User: My starting design is this nanobody: EVQLVESGGGTVQPGGSLRLSCEVSGTISALLIMGWDRQAPGKQRELVATIVLYSYKKYADSVKGRFAISRDKDKNTVYLEMNNLKPEDTAVYYCDVLYVPRDTGERRTSWGQGTQVTVSS
Its target is a transcobalamin-like C-terminal domain-containing protein from Bacillaceae: MKKFNWIFLLLTLSMFIVGCQANDQTSNTNGTVTITISENKQEEIIATKEIELNDETNLMTLMEENFDIVVEGDGFITAIEGEEQVPDNNLYWMYTVNGEQANVGASDFELSPNDKVNFDLQEVSY

Computed backbone of the complex, before any changes:
């Protein structure tokens, strides 16, 4: 069912993903995306994974399948890889797609091949 | 510079409902926080509700379960659905935003001029 979830933590070196990414042998060319988890405006990288879409393009679904996340009632992510946001300290999980701040929640975002997603735990306050 | 246009205020009886809207326009690359404050006569301005980023929502204790904040995913618009309104909800309600302008990339705040909500029998 899910055969592509075990991409190693050093996935910024996509050359270590042996022979399977962007491979057309599956007949459905879904491509790959890169998802990076970081903290403090990308000063600390927690994980980077190159993930095959395999007909799944919903960002929330890919996050649930590939990372340890906690999602609360309205479908927003409150923790990634054990790092919990702290709203009382104005620390939130934000994400960008191709360097642009997302304007929708992850459950409402559909990825395209070669998209680069970054989830970053950072301070957001007035 | 951004403009905030608030609407939806008015007078209702206790137990009534209102829906406030705030449309944000301008050259914006991101809206990070959208929210509502209120100020009753003779009182300090207080937080009512905020929505951070896409869906994280925070409410004042006095409005939890009665008010709902939401954001239109296709527009720069925030809403406040106010249900089971009480006389103590009478106030001027202000829309506030934290945004990123397209030209500078520096986070900035802005607020509206307010809309009156009056709850009286």
């Amino acid at each position: 069912m899910k055969k592509f979830n075990w991409i190693f933590l050093l996935l910024t070196l996509s050359m270590f993903i042996v022979g399977c990414q962007a491979n057309d042998q599956t007949s459905n060319t879904n491509g790959t995306v890169t998802i990076t988890i970081s903290e403090n405006k990308q000063e600390e990288i927690i994980a980077t994974k190159e993930i095959e879409l395999n007909d799944e393009t919903n960002l929330m679904t890919l996050m649930e399948e590939n990372f340890d996340i906690v999602v609360e009632g309205d479908g927003f992510i409150t923790a990634i890889e054990g790092e919990e946001q702290v709203p009382d300290n104005n620390l939130y999980w934000m994400y960008t797609v191709n360097g642009e701040q997302a304007n929708v929640g992850a459950s409402d975002f559909e990825l395209s091949p070669n998209d680069k997603v970054n989830f970053d735990l950072q301070e957001v306050s007035y | 510079e951004v403009q905030l246009v608030e609407s939806g205020g008015g007078t209702v009886q206790p137990g009534g409902s209102l829906r406030l809207s705030c449309e944000v326009s301008g050259t914006i690359s991101a809206l990070l926080i959208m929210g509502w404050d209120r100020q009753a006569p003779g009182k300090q301005r207080e937080l009512v509700a905020t929505i951070v980023l896409y869906s994280y929502k925070k409410y004042a204790d006095s409005v939890k379960g009665r008010f709902a904040i939401s954001r239109d995913k296709d527009k720069n618009t925030v809403y406040l659905e106010m249900n089971n309104l009480k006389p103590e909800d009478t106030a001027v309600y202000y829309c506030d935003v934290l945004y990123v302008p397209r030209d500078t990339g520096e986070r900035r705040t802005s607020w509206g001029q307010g809309t009156q909500v009056t709850v009286s029998s």
How does it sit?

Advisor: The binder's CDR2 lies across target Phe76, Pro87, Tyr92 and Met94. CDR1 touches target Gln101 and joins CDR3 around the target's tail, Val124 to Tyr126. Numbering is sequential along each chain, without an antibody scheme. All structures and outcomes here are computed, and none is experimentally confirmed.

User: With that design as the reference, what does Leu32Phe do?

Advisor: It is predicted to impair binding severely. In CDR1, Leu32 rests against target Gln101 and Val124. The ring may be too bulky there, but the variant cannot be placed reliably.

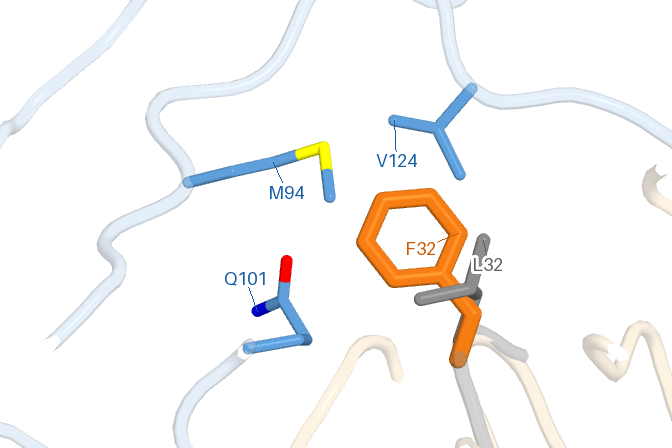
Leu32Phe overlaid on the earlier pose, with the old side chain gray, the new one orange, and target Met94, Gln101 and Val124 blue. These views use one predicted model apiece and draw its polar contacts as dashes; some don't hold up in repeat predictions, and the text doesn't count them.

User: And Thr109Phe in CDR3?

Advisor: It ranks about level, so the reference stays. Either side chain touches target Tyr126, suggesting that an extra ring adds little.

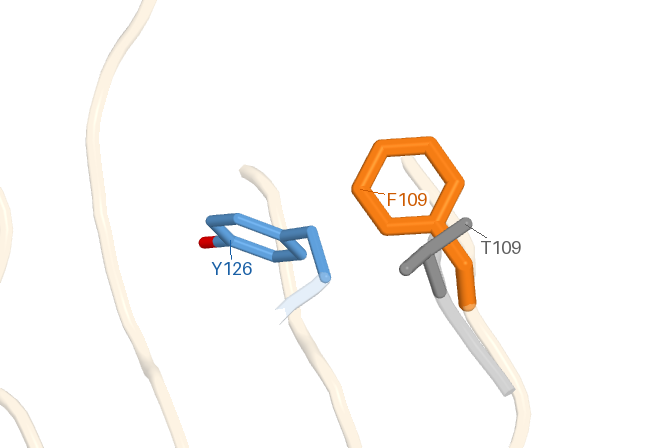
Thr109Phe beside target Tyr126.

User: What about Leu98Ile in the same loop?

Advisor: Predicted binding is essentially unchanged, and the edit is dropped. Isoleucine adds target Val124 to leucine's contacts with Ser125 and Tyr126, but binder Ile33 loses those two, perhaps offsetting the gain.

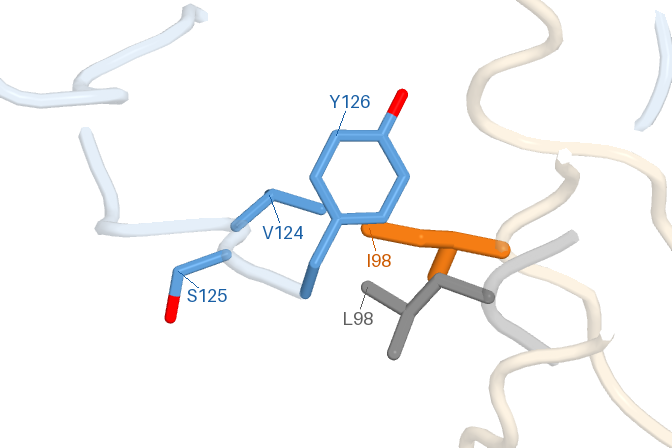
Leu98Ile with target Val124, Ser125 and Tyr126.

User: How does Ser29His in CDR1 fare?

Advisor: It ranks better and becomes the reference. Serine only grazes target Asn103. Histidine reaches target Glu100 and hydrogen-bonds to the backbone of Gln101, while its own backbone bonds to Asn103. The longer polar side chain probably bridges a gap.

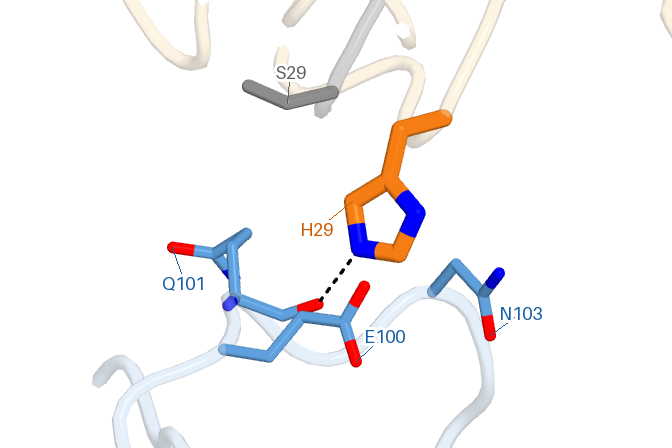
Ser29His with target Glu100, Gln101 and Asn103.

User: What does Met34Leu do?

Advisor: It scores on a par with the reference and is not kept. Both side chains at this CDR1 position hardly reach target Tyr126, which may explain the indifference.

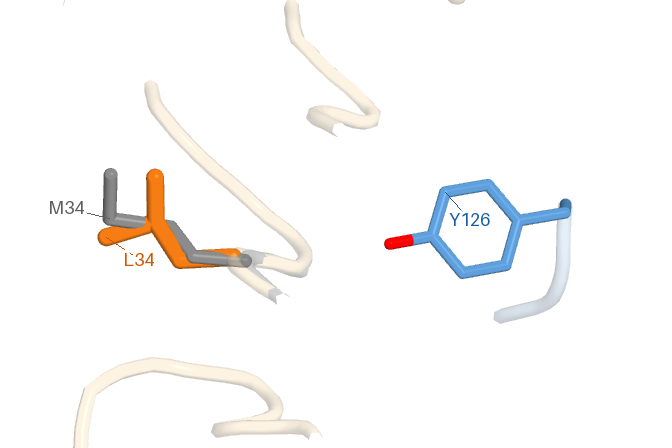
Met34Leu near target Tyr126.

User: And Val97Ile?

Advisor: The ranking holds steady, so valine stays. Even with an extra carbon, this CDR3 residue only skims target Tyr126.

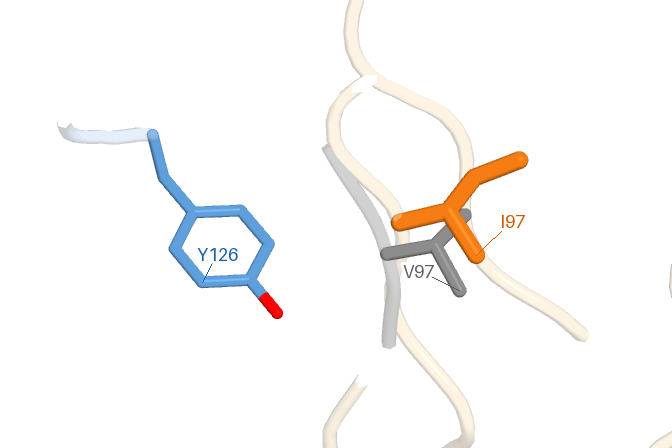
Val97Ile near target Tyr126.

User: What about a round pairing Tyr54Arg with Asp96Ser?

Advisor: The pair scores far below the reference. Beforehand, CDR2's Tyr54 hydrogen-bonds to the backbone of target Asn103, and CDR3's Asp96 touches and hydrogen-bonds to target Tyr126. The variant has no dependable arrangement on the target, and neither edit can be blamed alone.

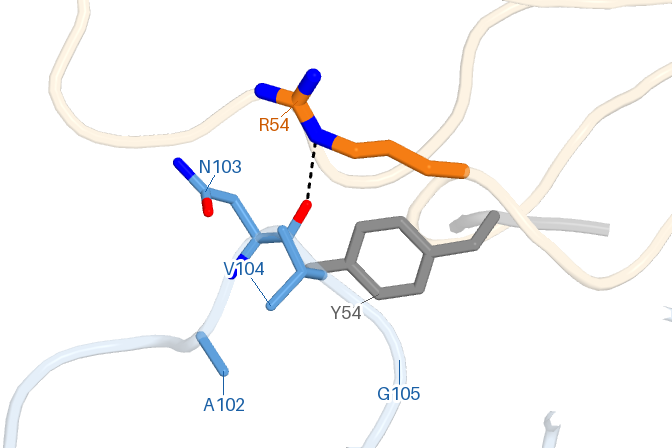
Tyr54Arg with target Ala102, Asn103, Val104 and Gly105.

User: How about Lys58Phe in CDR2?

Advisor: That is a much poorer predicted binder. Lysine donates hydrogen bonds to target Asn90 and the backbone of Pro87, which a phenyl ring cannot do. Their loss is a plausible cause, though the variant's placement is uncertain.

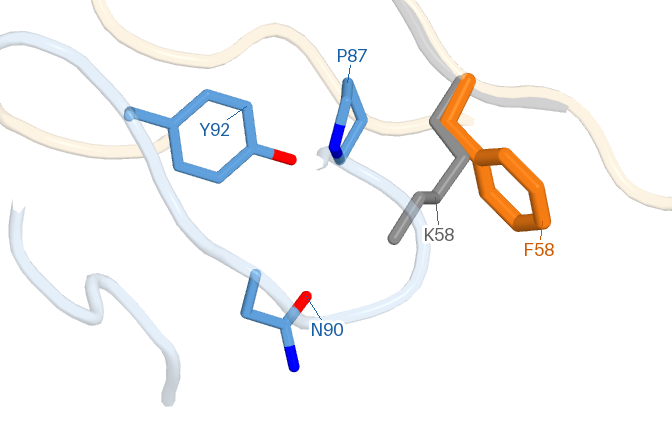
Lys58Phe overlaid on the earlier pose, with target Pro87, Asn90 and Tyr92.

User: What happens with Ile33Tyr in CDR1?

Advisor: It ranks far worse. Isoleucine lies along target Val124, Ser125 and Tyr126, whereas tyrosine retains only Tyr126. A compact, branched side chain seems to fit against the tail better than a long ring.

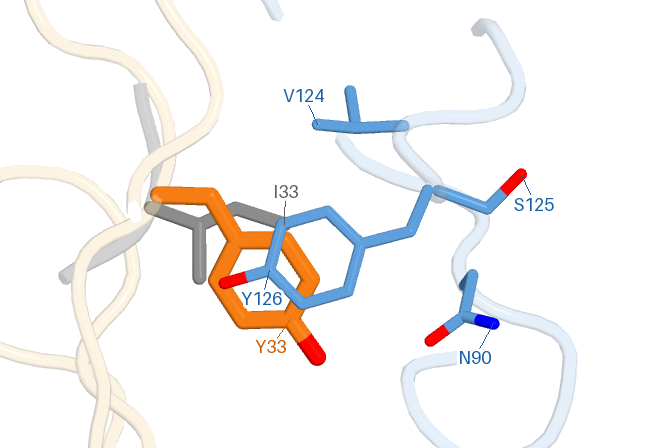
Ile33Tyr with target Asn90, Val124, Ser125 and Tyr126.

User: And Lys58Val?

Advisor: It is predicted to impair binding. Valine loses both of lysine's hydrogen bonds and merely brushes target Pro87 and Tyr92. The position appears to need reach and a polar tip.

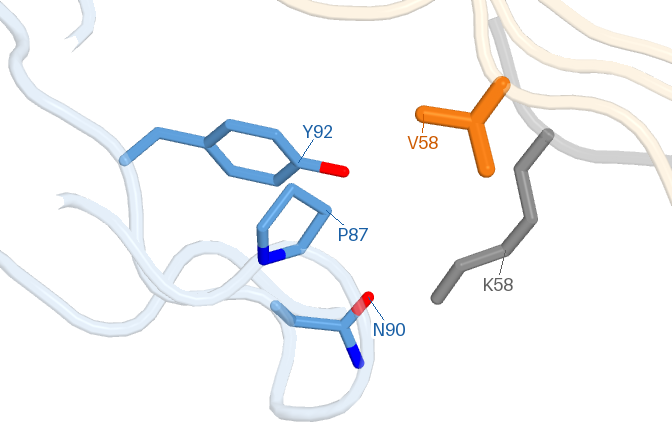
Lys58Val with target Pro87, Asn90 and Tyr92.

User: What does Leu98Thr do?

Advisor: It scores below the reference. Leucine sits against target Tyr126, while the smaller, more polar threonine scarcely meets it or Ser125. Lost hydrophobic packing is a likely cost, and binder His29 also loses its bond to target Asn103.

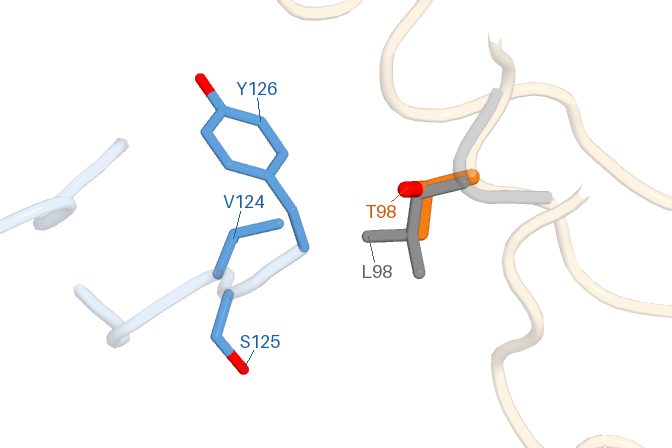
Leu98Thr with target Val124, Ser125 and Tyr126.

User: How does Tyr56Arg in CDR2 compare?

Advisor: It ranks worse, leaving the Ser29His design as the reference. Tyrosine covers target Phe76, Pro87 and Tyr92. Arginine gives up Pro87 but hydrogen-bonds to target Gln85 and the backbone of Ile77. Those bonds apparently cannot replace a ring on this largely hydrophobic patch.

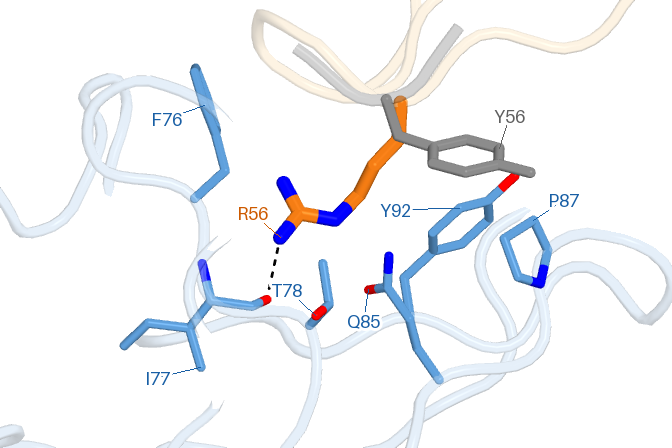
Tyr56Arg with target Phe76, Ile77, Thr78, Gln85, Pro87 and Tyr92.

User: And Lys58Arg?

Advisor: This edit is predicted to improve binding and joins the reference. Arginine trades lysine's hydrogen bonds for packing against target Pro87 and a salt bridge with Asp88. Its long, positively charged side chain plausibly suits that acidic loop, unlike phenylalanine or valine. Binder Tyr54 also gains hydrogen bonds to target Asp108 and the backbone of Gly105, which may contribute.

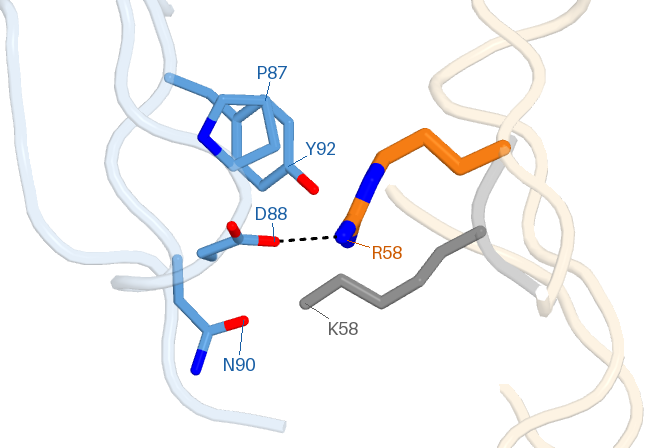
Lys58Arg with target Pro87, Asp88, Asn90 and Tyr92.

User: What about Ser55Ala in CDR2?

Advisor: It is a poorer predicted binder. Alanine keeps serine's contact with target Asp74 and adds Phe76, but neighboring binder Tyr56 loses a hydrogen bond to target Gln85. The cost may be indirect.

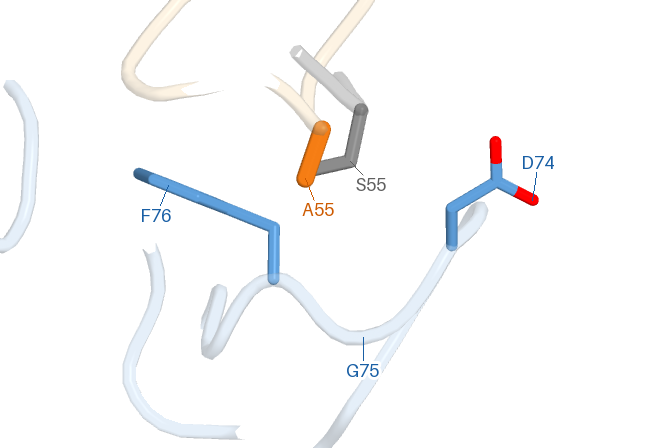
Ser55Ala with target Asp74, Gly75 and Phe76.

User: And Ser55Ala together with Thr109Lys?

Advisor: That combination also ranks worse than the reference. Alanine again touches target Asp74 and Phe76, and lysine, like threonine, meets target Tyr126. Binder Tyr54 and Tyr56 both lose hydrogen bonds, possibly accounting for the drop.

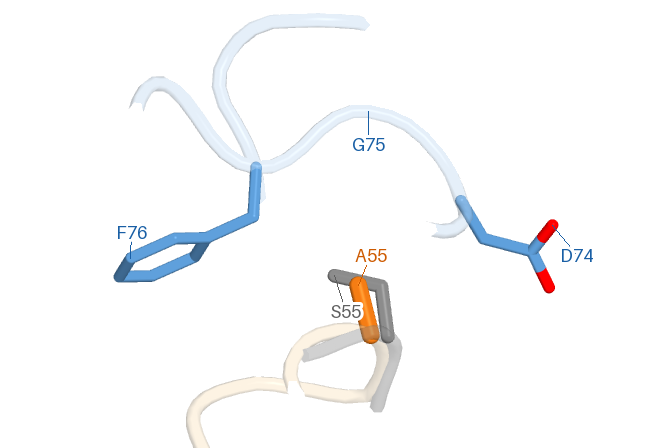
Ser55Ala in the paired variant, with target Asp74, Gly75 and Phe76.

User: What about a round combining Leu98Ile and Thr109Lys?

Advisor: The pair scores above the reference, and both edits are carried forward. Isoleucine keeps target Val124 and Tyr126 but lets go of Ser125, while lysine stays against Tyr126. Binder Arg107 gains packing against target Val124 and Tyr126, so CDR3 may fit the tail more closely. Neither edit appears alone on this background, so neither gets sole credit.

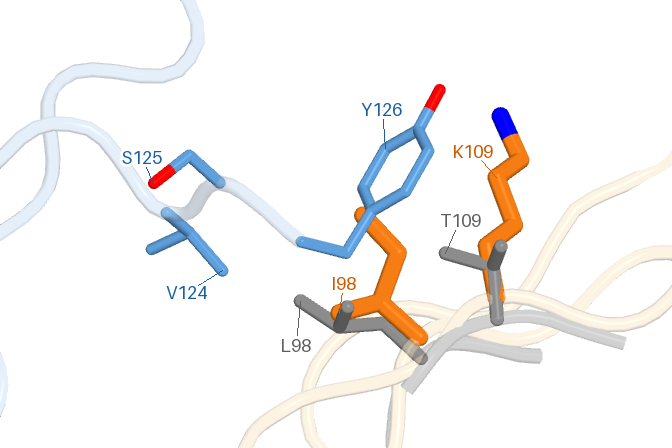
Leu98Ile and Thr109Lys with target Val124, Ser125 and Tyr126.

User: How does Ser55Ala fare on this reference?

Advisor: It ranks worse, so serine stays. Alanine touches target Phe76 and forms a backbone-to-backbone hydrogen bond with Asp74, which serine simply rests against. Elsewhere, binder Tyr54 loses its bond to target Gly105, and binder Arg107 leaves target Val124. The losses differ between rounds, so the contacts offer no single explanation for preferring serine.

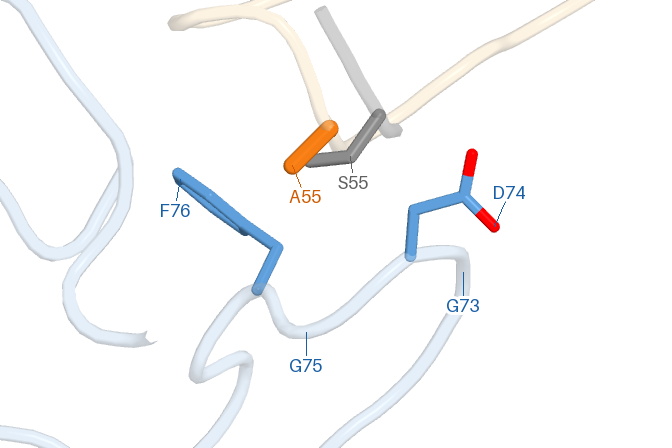
Ser55Ala with target Gly73, Asp74, Gly75 and Phe76.

User: Which design ranks best overall?

Advisor: The one carrying Ser29His, Lys58Arg, Leu98Ile and Thr109Lys, a far better predicted binder than the start, with a confidently modelled interface: EVQLVESGGGTVQPGGSLRLSCEVSGTIHALLIMGWDRQAPGKQRELVATIVLYSYKRYADSVKGRFAISRDKDKNTVYLEMNNLKPEDTAVYYCDVIYVPRDTGERRKSWGQGTQVTVSS

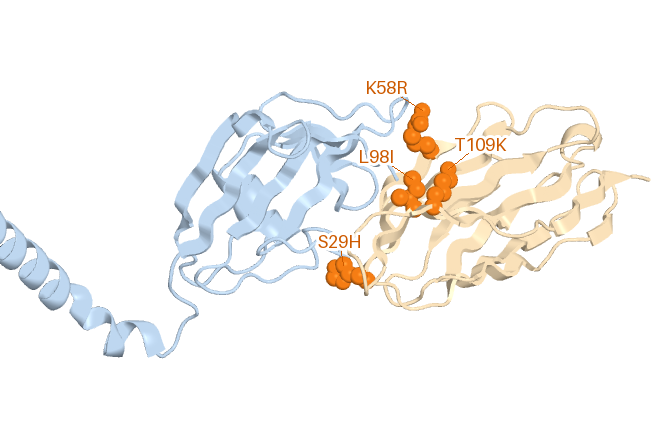
The final complex, with the target pale blue, the binder pale orange and the side chains changed from the start as orange spheres.

User: What does this target want from a binder?

Advisor: In CDR2, the predictions favor aromatic Tyr56 over target Phe76, Pro87 and Tyr92, long, positive Arg58 reaching target Asp88, and small, polar Ser55 beside target Asp74. Binder Tyr54 adds hydrogen bonds, though its contribution is never isolated.

In CDR1, they favor hydrogen-bonding His29 along target Glu100 to Asn103. Against the target's tail, they favor aliphatic side chains at binder positions 32, 33 and 98, supported by Arg107, with Ile98 and Lys109 favored as a pair. Conservative edits at binder positions 34 and 97 make little difference.

They argue against bulky rings at binder positions 32 and 33, nonpolar residues at 58, arginine at 56, threonine at 98, alanine at 55, and Tyr54Arg combined with Asp96Ser.